Antibody Fv variants against a tail assembly chaperone

This tail assembly chaperone mixes hydrophobic side chains with many acidic ones, which poses a familiar chemical problem: a binder has to cover greasy surface without stripping water from charges that it leaves unpaired. All structures and outcomes here came from computation, and none was measured in an experiment.

Target sequence: MTTTPRKRVPATAPKPQDHKAKKSAEARQAEADGFVTIEQCGVTLQIPVGGKVPLKAYMAFKNGDEIAGTELLLGPEQWASFLEKDPTVDDFAAIGEKLEELVGN

Starting Fv: VH: QVQLVQSGAEVKKPGSSVKVSCKASGYFLFLIRFHWVRQAPGQGLEWMGIIKLINGNTYYNQRFKGRVTITADESTSTAYMELSSLRSEDTAVYYCAREMPWVRVFGYWGQGTLVTVSS VL: DIVMTQTPLSLSVTPGQPASISCRSSQSLGEIEAYLGLHWYLQKPGQSPQLLIYKISNRRSGVPDRFSGSGSGTDFTLKISRVEAEDVGVYYCMQAVQNPPTFGQGTKLEIK

Predicted complex (target, then binder):
Amino acid sequence: MTTTPRKRVPATAPKPQDHKAKKSAEARQAEADGFVTIEQCGVTLQIPVGGKVPLKAYMAFKNGDEIAGTELLLGPEQWASFLEKDPTVDDFAAIGEKLEELVGN
Amino acid sequence: QVQLVQSGAEVKKPGSSVKVSCKASGYFLFLIRFHWVRQAPGQGLEWMGIIKLINGNTYYNQRFKGRVTITADESTSTAYMELSSLRSEDTAVYYCAREMPWVRVFGYWGQGTLVTVSS
Amino acid sequence: DIVMTQTPLSLSVTPGQPASISCRSSQSLGEIEAYLGLHWYLQKPGQSPQLLIYKISNRRSGVPDRFSGSGSGTDFTLKISRVEAEDVGVYYCMQAVQNPPTFGQGTKLEIK
């Protein structure tokens, strides 16, 4: 006689309305499409996420080259548009900050 | 928001080990650099070590003399901190923290895990 | 290790009044290196630390402009132009210029 294994019950937890902010409709749509959009230095940047991340970008990040990784992530047109604004190091870092803020909303 | 969710509180005996987990959510999870910081009751913050998720490279605070081991599972975006040979003075809240992308600053912190070491 | 020394360690302030917290490093952090690696955190009662100011003077998104940071070399300062009740907690400076990163001892801010 075998004890019947139980199907995985979804964690009932986890719809406490008071514990989690809902993502915006824009954030949910971007995740479904594999891209997120931010504005930095007056430039609209469409940034691939998940499986849309270029392999060369992933490899550059793995080798510790964050600038090259970001250039490859944005692609040549978006990278050139961003650089034309003469961004500072802080402007570059703000790309990452803005991406992290999108996830929580 | 970026979330870092840590495992629950633990009560341990002197001489044993504890392993605390920290799971990240968000974009670009493979770029995460996890840090561990502890805080003894009524005390300040003490940095313990770092792991880079993408390549597994670690660096430890020498004050722990090899008692700390930090590992990560890239497939689940989870870091683990193991502290061995526990002493009563290791009683603390253990935080994981994550760097902001491209900036060497702890922009995101877990909720903390209380580890109590008592006989 | 670079030692970060905060003064005062405790501060009691009437609401609406300014506050100033000093952080001094045991050796020069450099100019560009300090800019990149000198940060401030606030730990409100019962909460995890949260980033307040990074790179000496850059406010984290959502931090009120009554908070400002400055400094160079070995001397760094966090100022609050008008303290409010929500500002209570412990303030930590941190250097991430050299490994290991090190924190100041913390400055506890209370309302009089």

Numbering is sequential along each chain and follows no antibody scheme. Each round mutated the parent, meaning the best design up to that point.

Round 1. Heavy R33->V/W102->I ranked about the same as the parent. The mutations removed a positive charge from CDR-H1 and a large aromatic ring from CDR-H3. Neither the starting Fv nor the variant could be placed reliably on the target, so the tie said little about either side chain, and the parent stayed.

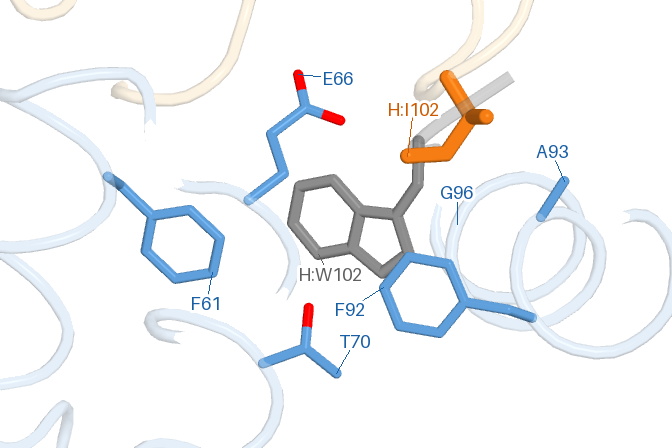
Heavy W102->I is shown with the old side chain in gray, the new one in orange, and target residues including F61, T70 and F92 in blue. Here and below, any dashes link polar atoms that lie close in one sampled model; the discussion ignores those that don't recur across predictions.

Round 2. Light Y35->K/S61->R had an essentially neutral predicted effect and was not kept. Extra positive charge in CDR-L1 and CDR-L2 might seem a natural match for an acidic target, but it produced no well-defined binding mode.

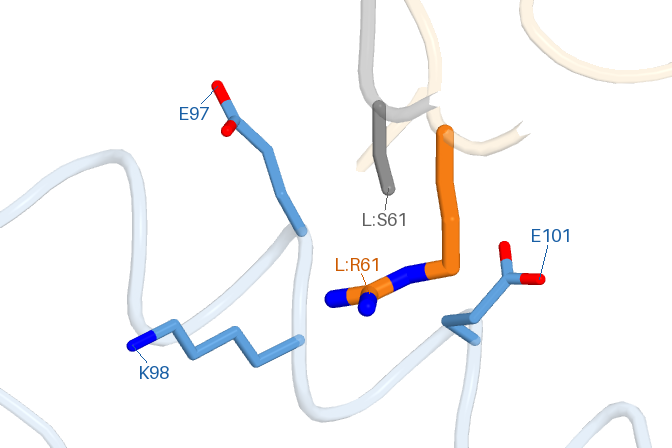
Light S61->R is shown with target E97, K98 and E101.

Round 3. Light Y35->N left the ranking about where it was. A small amide replaced the phenol in CDR-L1, but the docking remained too uncertain to assign partners to either. The parent kept its tyrosine.

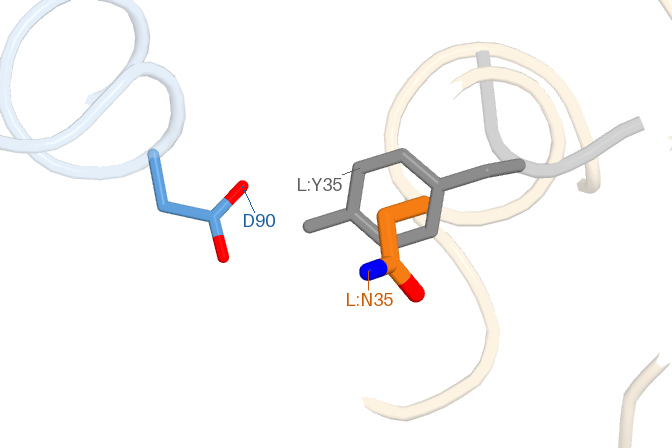
Light Y35->N appears with target D90.

Round 4. Heavy R33->L/P101->V performed on a par with the parent in silico and was set aside. Leucine removed a charge from CDR-H1, and valine lifted proline's backbone restriction in CDR-H3, yet the complex stayed unresolved.

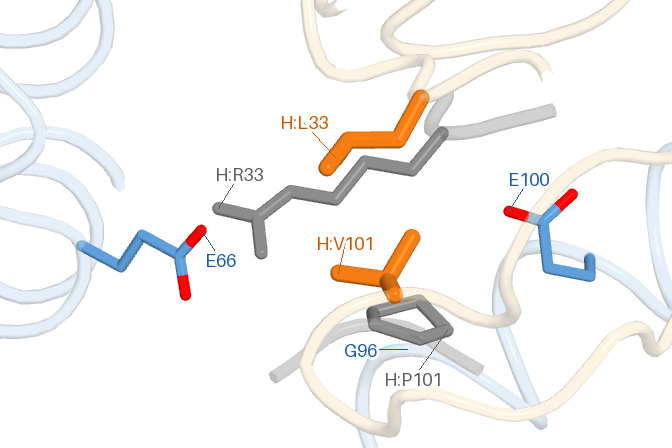
Heavy P101->V and R33->L are drawn with target E66, G96 and E100.

Round 5. Heavy Y27->F/light K55->R made no appreciable difference to the ranking. Both mutations were conservative, keeping the ring in CDR-H1 and the charge in CDR-L2. There was still no dependable interface to inspect, and neither was carried forward.

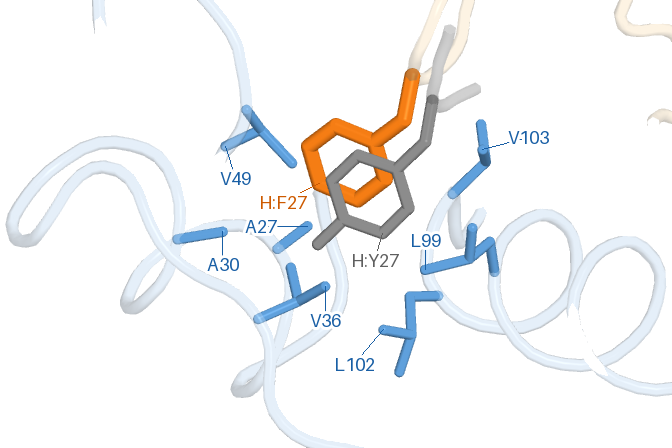
Heavy Y27->F is shown with target residues including V36, V49, L102 and V103.

Round 6. Heavy F30->M/R98->N ranked worse and was dropped. CDR-H1 traded a ring for a flexible thioether while the base of CDR-H3 lost a positive charge. Without a trustworthy structure, the decline could not be traced to either mutation.

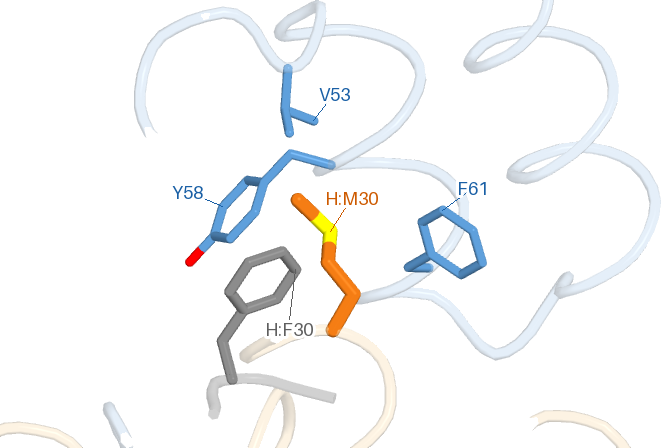
Heavy F30->M appears with target V53, Y58 and F61, with the old binder laid onto the new pose.

Round 7. Heavy G26->E/I54->Y/R98->A underperformed in silico, so the parent remained. As in round 6, heavy R98 was removed, hinting that its charge was useful. That was a weak inference, since other mutations came along both times and no contacts could be trusted.

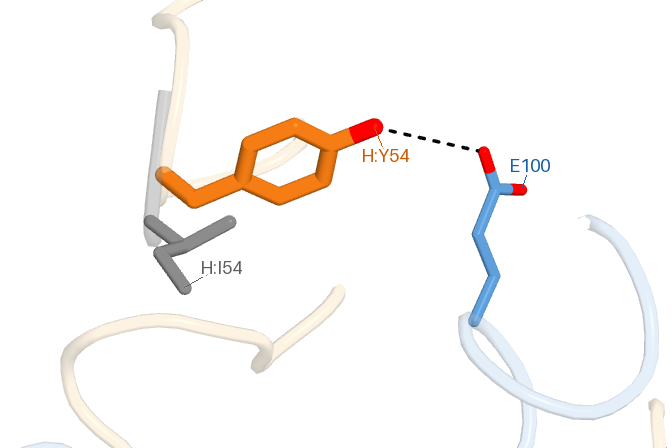
Heavy I54->Y is drawn with target E100, with the old binder overlaid on the new pose.

Round 8. Heavy Y27->I/heavy I54->F/light R60->K ranked roughly level with the parent and was not adopted. The heavy-chain mutations reshaped hydrophobic side chains and the light-chain one preserved a charge, without settling the Fv into a clear orientation.

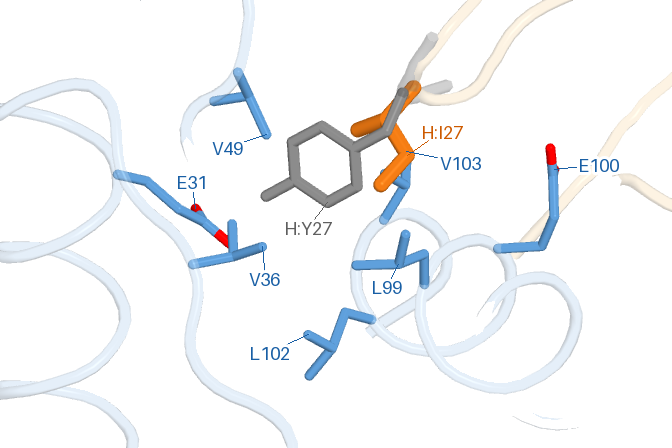
Heavy Y27->I is shown with target residues including V36, V49, L99 and L102.

Round 9. For heavy P101->Q/W102->M, the predicted effect was negative, and the pair was discarded. Two rigid CDR-H3 residues became flexible ones, which may have loosened the loop, although there were no reliable contacts to support that reading.

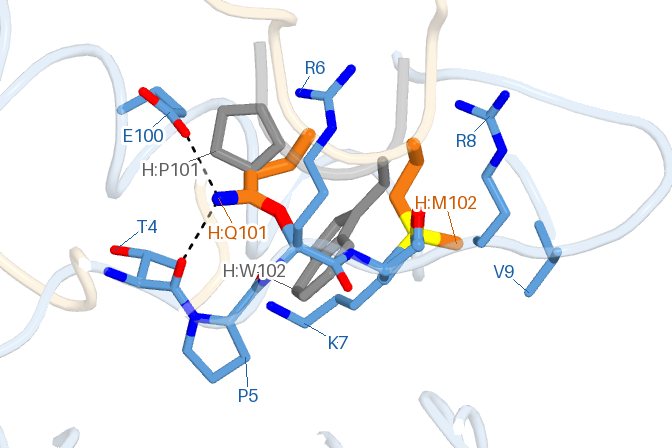
Heavy W102->M and P101->Q appear with target T4 through V9 and E100, with the old binder laid onto the new pose.

Round 10. Heavy M100->H was about neutral in silico. Putting a polar ring in place of the CDR-H3 thioether left the placement uncertain, and the starting Fv remained the parent.

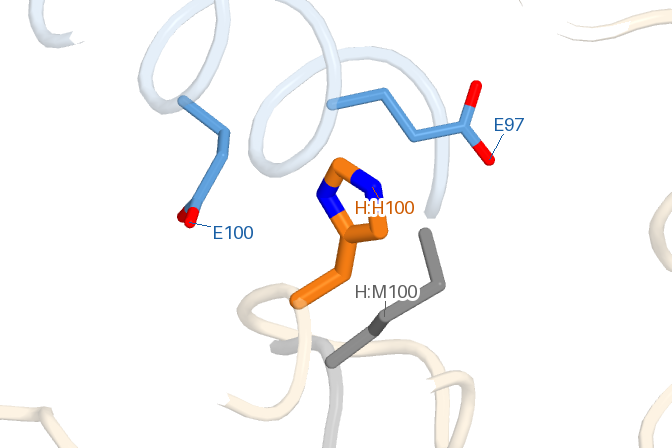
Heavy M100->H is drawn with target E97 and E100.

Round 11. Heavy F28->L/light L36->F ranked better and became the parent. The complex now had a credible geometry, in which heavy L28 lay against target V49 and L99 while light F36 rested on target V89. Leucine may have fitted its aliphatic neighbors more easily than a ring did, or the larger light-chain residue may have reached V89 better. The mutations arrived together, so neither could take the credit alone.

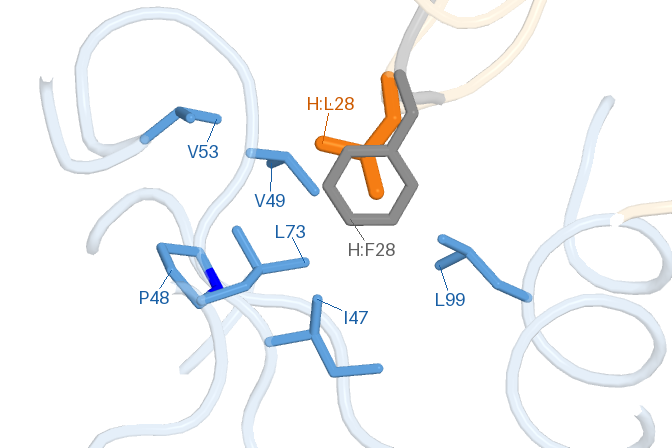
Heavy F28->L is shown with target residues including V49, V53, L73 and L99.

Round 12. Heavy F30->L/P101->M ranked far worse and was rejected. In the parent, heavy F30 nestled against target V53, Y58 and F61, and heavy P101 met target G96 and E100. The variant lost its well-defined placement altogether. Leucine may have been a poor substitute for a ring among aromatic neighbors, or methionine may have disturbed CDR-H3.

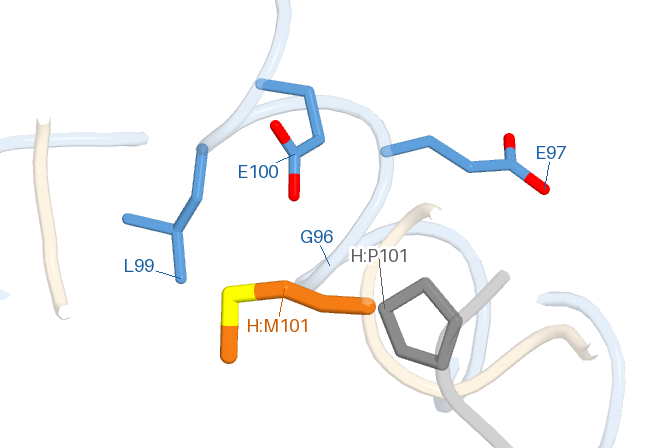
Heavy P101->M appears with target G96, E97, L99 and E100.

Round 13. Heavy G107->F outperformed the parent in silico by a wide margin and was carried forward. Glycine had made no consistent contact, whereas phenylalanine lay against target E97 and E100, plausibly covering the methylene groups of those glutamates. The Fv also shifted. Heavy M100 moved from target E97 to E100, heavy P101 left target G96 and E100 for E66, and heavy W102 gained a hydrogen bond to target T70. The benefit of this single mutation probably combined local packing with a reseating of CDR-H3.

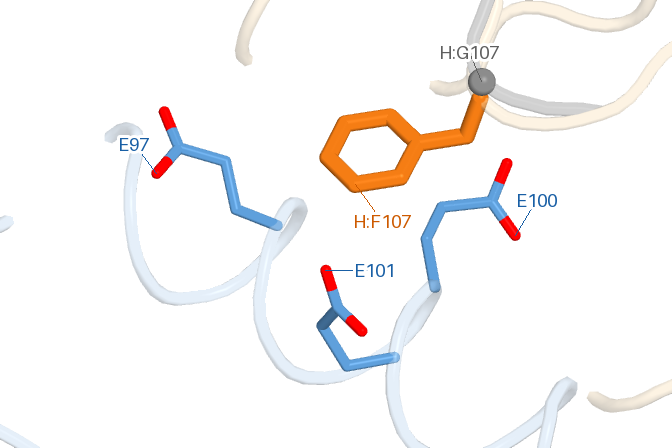
Heavy G107->F is drawn with target E97, E100 and E101, with the old binder overlaid on the new pose.

Round 14. Heavy Y27->E/N55->Q was expected to reduce affinity sharply and was not kept. Heavy Y27 had covered target V36, V49, L102 and V103, of which glutamate retained only V49. Heavy Q55 gained a hydrogen bond to the target F61 backbone and pressed on target K62, which asparagine had only grazed. As the Fv moved, light S61 picked up target E101 and heavy Y108 lost target V103. Putting a carboxylate on a hydrophobic patch likely outweighed the new polar contacts.

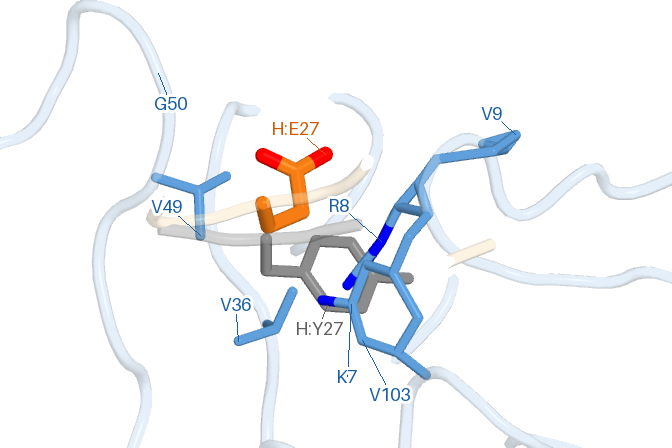
Heavy Y27->E is shown with target residues including V36, V49 and V103.

Round 15. Heavy G26->N had a strongly negative predicted effect, so glycine stayed. Local contacts explained little: glycine brushed target V103, and asparagine brushed E100 as well. However, the binding mode shifted, with heavy M100 and P101 regaining their partners from before round 13. Heavy W102 lost its hydrogen bond to target T70, and heavy V103 lost target E97. Glycine may have allowed a CDR-H1 backbone shape that supported the parent's orientation.

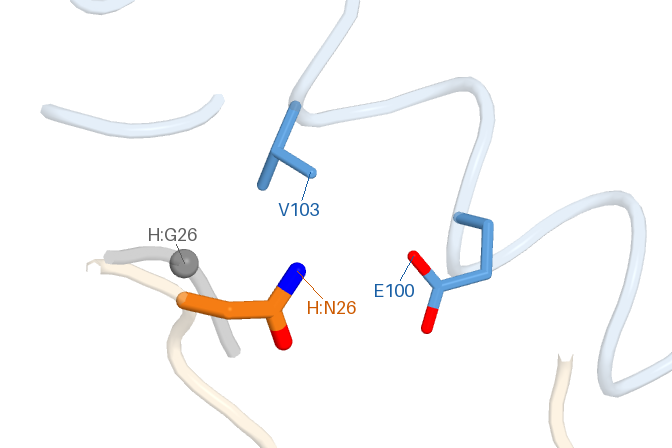
Heavy G26->N appears with target E100 and V103, with the old binder laid onto the new pose.

Round 16. Heavy E99->H/M100->N/P101->V was expected to enhance affinity and became the parent. Where methionine had simply leaned on target E100, heavy N100 hydrogen-bonded to it and to the backbone of target G96. Heavy V101 kept proline's contact with target E66 and added F61. Heavy H99 only skimmed target E100, where glutamate had made no steady contact, though removing an acid may have eased repulsion. Nearby, heavy W102 gained target L73 and I95, and heavy V103 gained target G96. The loop appeared to fit more closely, but the individual contributions were not separated.

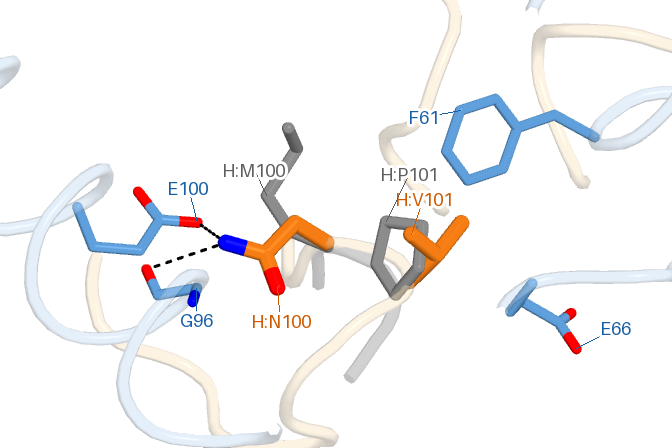
Heavy M100->N and P101->V are drawn with target F61, E66, G96 and E100.

Round 17. Heavy L31->E/heavy W102->M/light Y54->R underperformed badly in silico and was discarded. Heavy W102 had filled a pocket formed by target F61, L73, F92, A93, I95, G96 and L99 while hydrogen-bonding to T70. Methionine reached only T70, I95 and G96, without that bond. Heavy E31 kept little of leucine's contact with target F61. Light R54 exchanged a hydrogen bond to target E97 for a salt bridge. The Fv shifted too, gaining some contacts but pulling heavy Y27 off target V36 and L102, and heavy L28 off target V49. Lost hydrophobic burial seemed the likeliest cost.

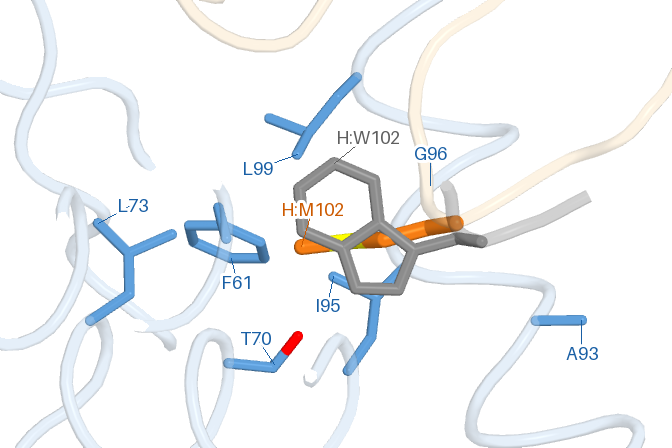
Heavy W102->M is shown with target residues including F61, T70, L73 and I95.

Round 18. Heavy L28->V/heavy V101->I/light Y35->R ranked worse, leaving the parent in place. Heavy V28 touched target L99 instead of V49, while heavy I101 kept valine's partners, target F61 and E66. Light R35 formed a salt bridge with target D90, replacing tyrosine's hydrogen bond and packing. CDR-H2 gained hydrogen bonds to target K62, but heavy Y27 lost target V49 and heavy W102 lost target F61 and A93. Again, added polar contacts apparently failed to make up for disturbed packing.

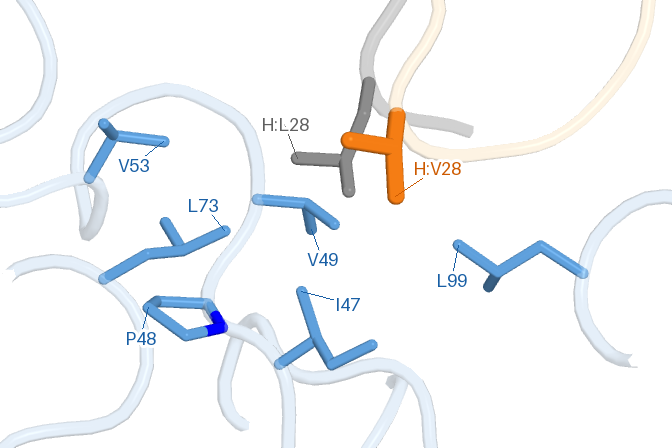
Heavy L28->V appears with target residues including V49, V53, L73 and L99.

The best design overall came from round 16. It carried heavy F28->L/E99->H/M100->N/P101->V/G107->F and light L36->F, ranked far better than the start, and had a confidently predicted interface.

Final Fv: VH: QVQLVQSGAEVKKPGSSVKVSCKASGYLLFLIRFHWVRQAPGQGLEWMGIIKLINGNTYYNQRFKGRVTITADESTSTAYMELSSLRSEDTAVYYCARHNVWVRVFFYWGQGTLVTVSS VL: DIVMTQTPLSLSVTPGQPASISCRSSQSLGEIEAYFGLHWYLQKPGQSPQLLIYKISNRRSGVPDRFSGSGSGTDFTLKISRVEAEDVGVYYCMQAVQNPPTFGQGTKLEIK

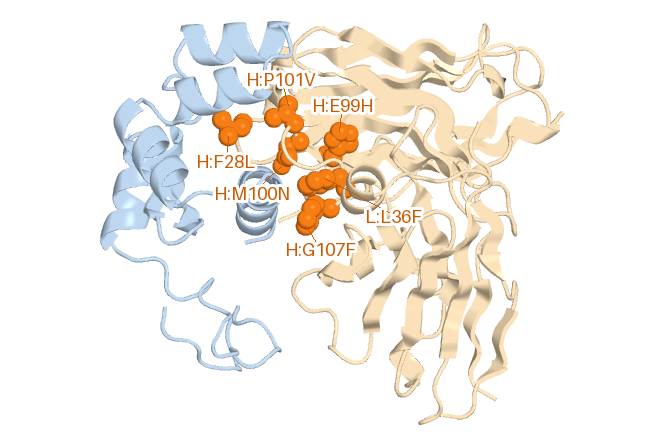
The whole final complex is shown with the target in pale blue, the binder in pale orange, and side chains that differ from the start as orange spheres.

The predictions favored a hydrophobic core led by CDR-H3. Heavy W102 supplied a large ring for the pocket and a hydrogen bond to target T70, flanked by compact valines at heavy 101 and 103 and a small hydrogen-bonding amide at heavy 100. Phenylalanine at heavy 107, against target E97 and E100, was the one improvement isolated by a single mutation. In CDR-H1, the preferred pattern was glycine at 26, aromatics at 27 and 30, and leucines at 28 and 31, covering target V36, V49, V53, Y58, F61 and L102. Light F36 added a ring over target V89.

Around that core, the modelled complex gave the target's acids partners. Heavy R33 paired with target E66, heavy R98 with target E100, and light K55 with target D90 and E97, which also hydrogen-bonded to light Y35 and Y54, respectively. These roles rested mainly on the final structure, and ties among poorly placed variants were no evidence that a position was dispensable.

The predictions disfavored replacing heavy G26, and they went against combinations that put acids at heavy 27 or 31 or, once the interface had formed, removed the rings at heavy 30 or 102. New salt bridges and hydrogen bonds did not rescue variants that gave up hydrophobic packing.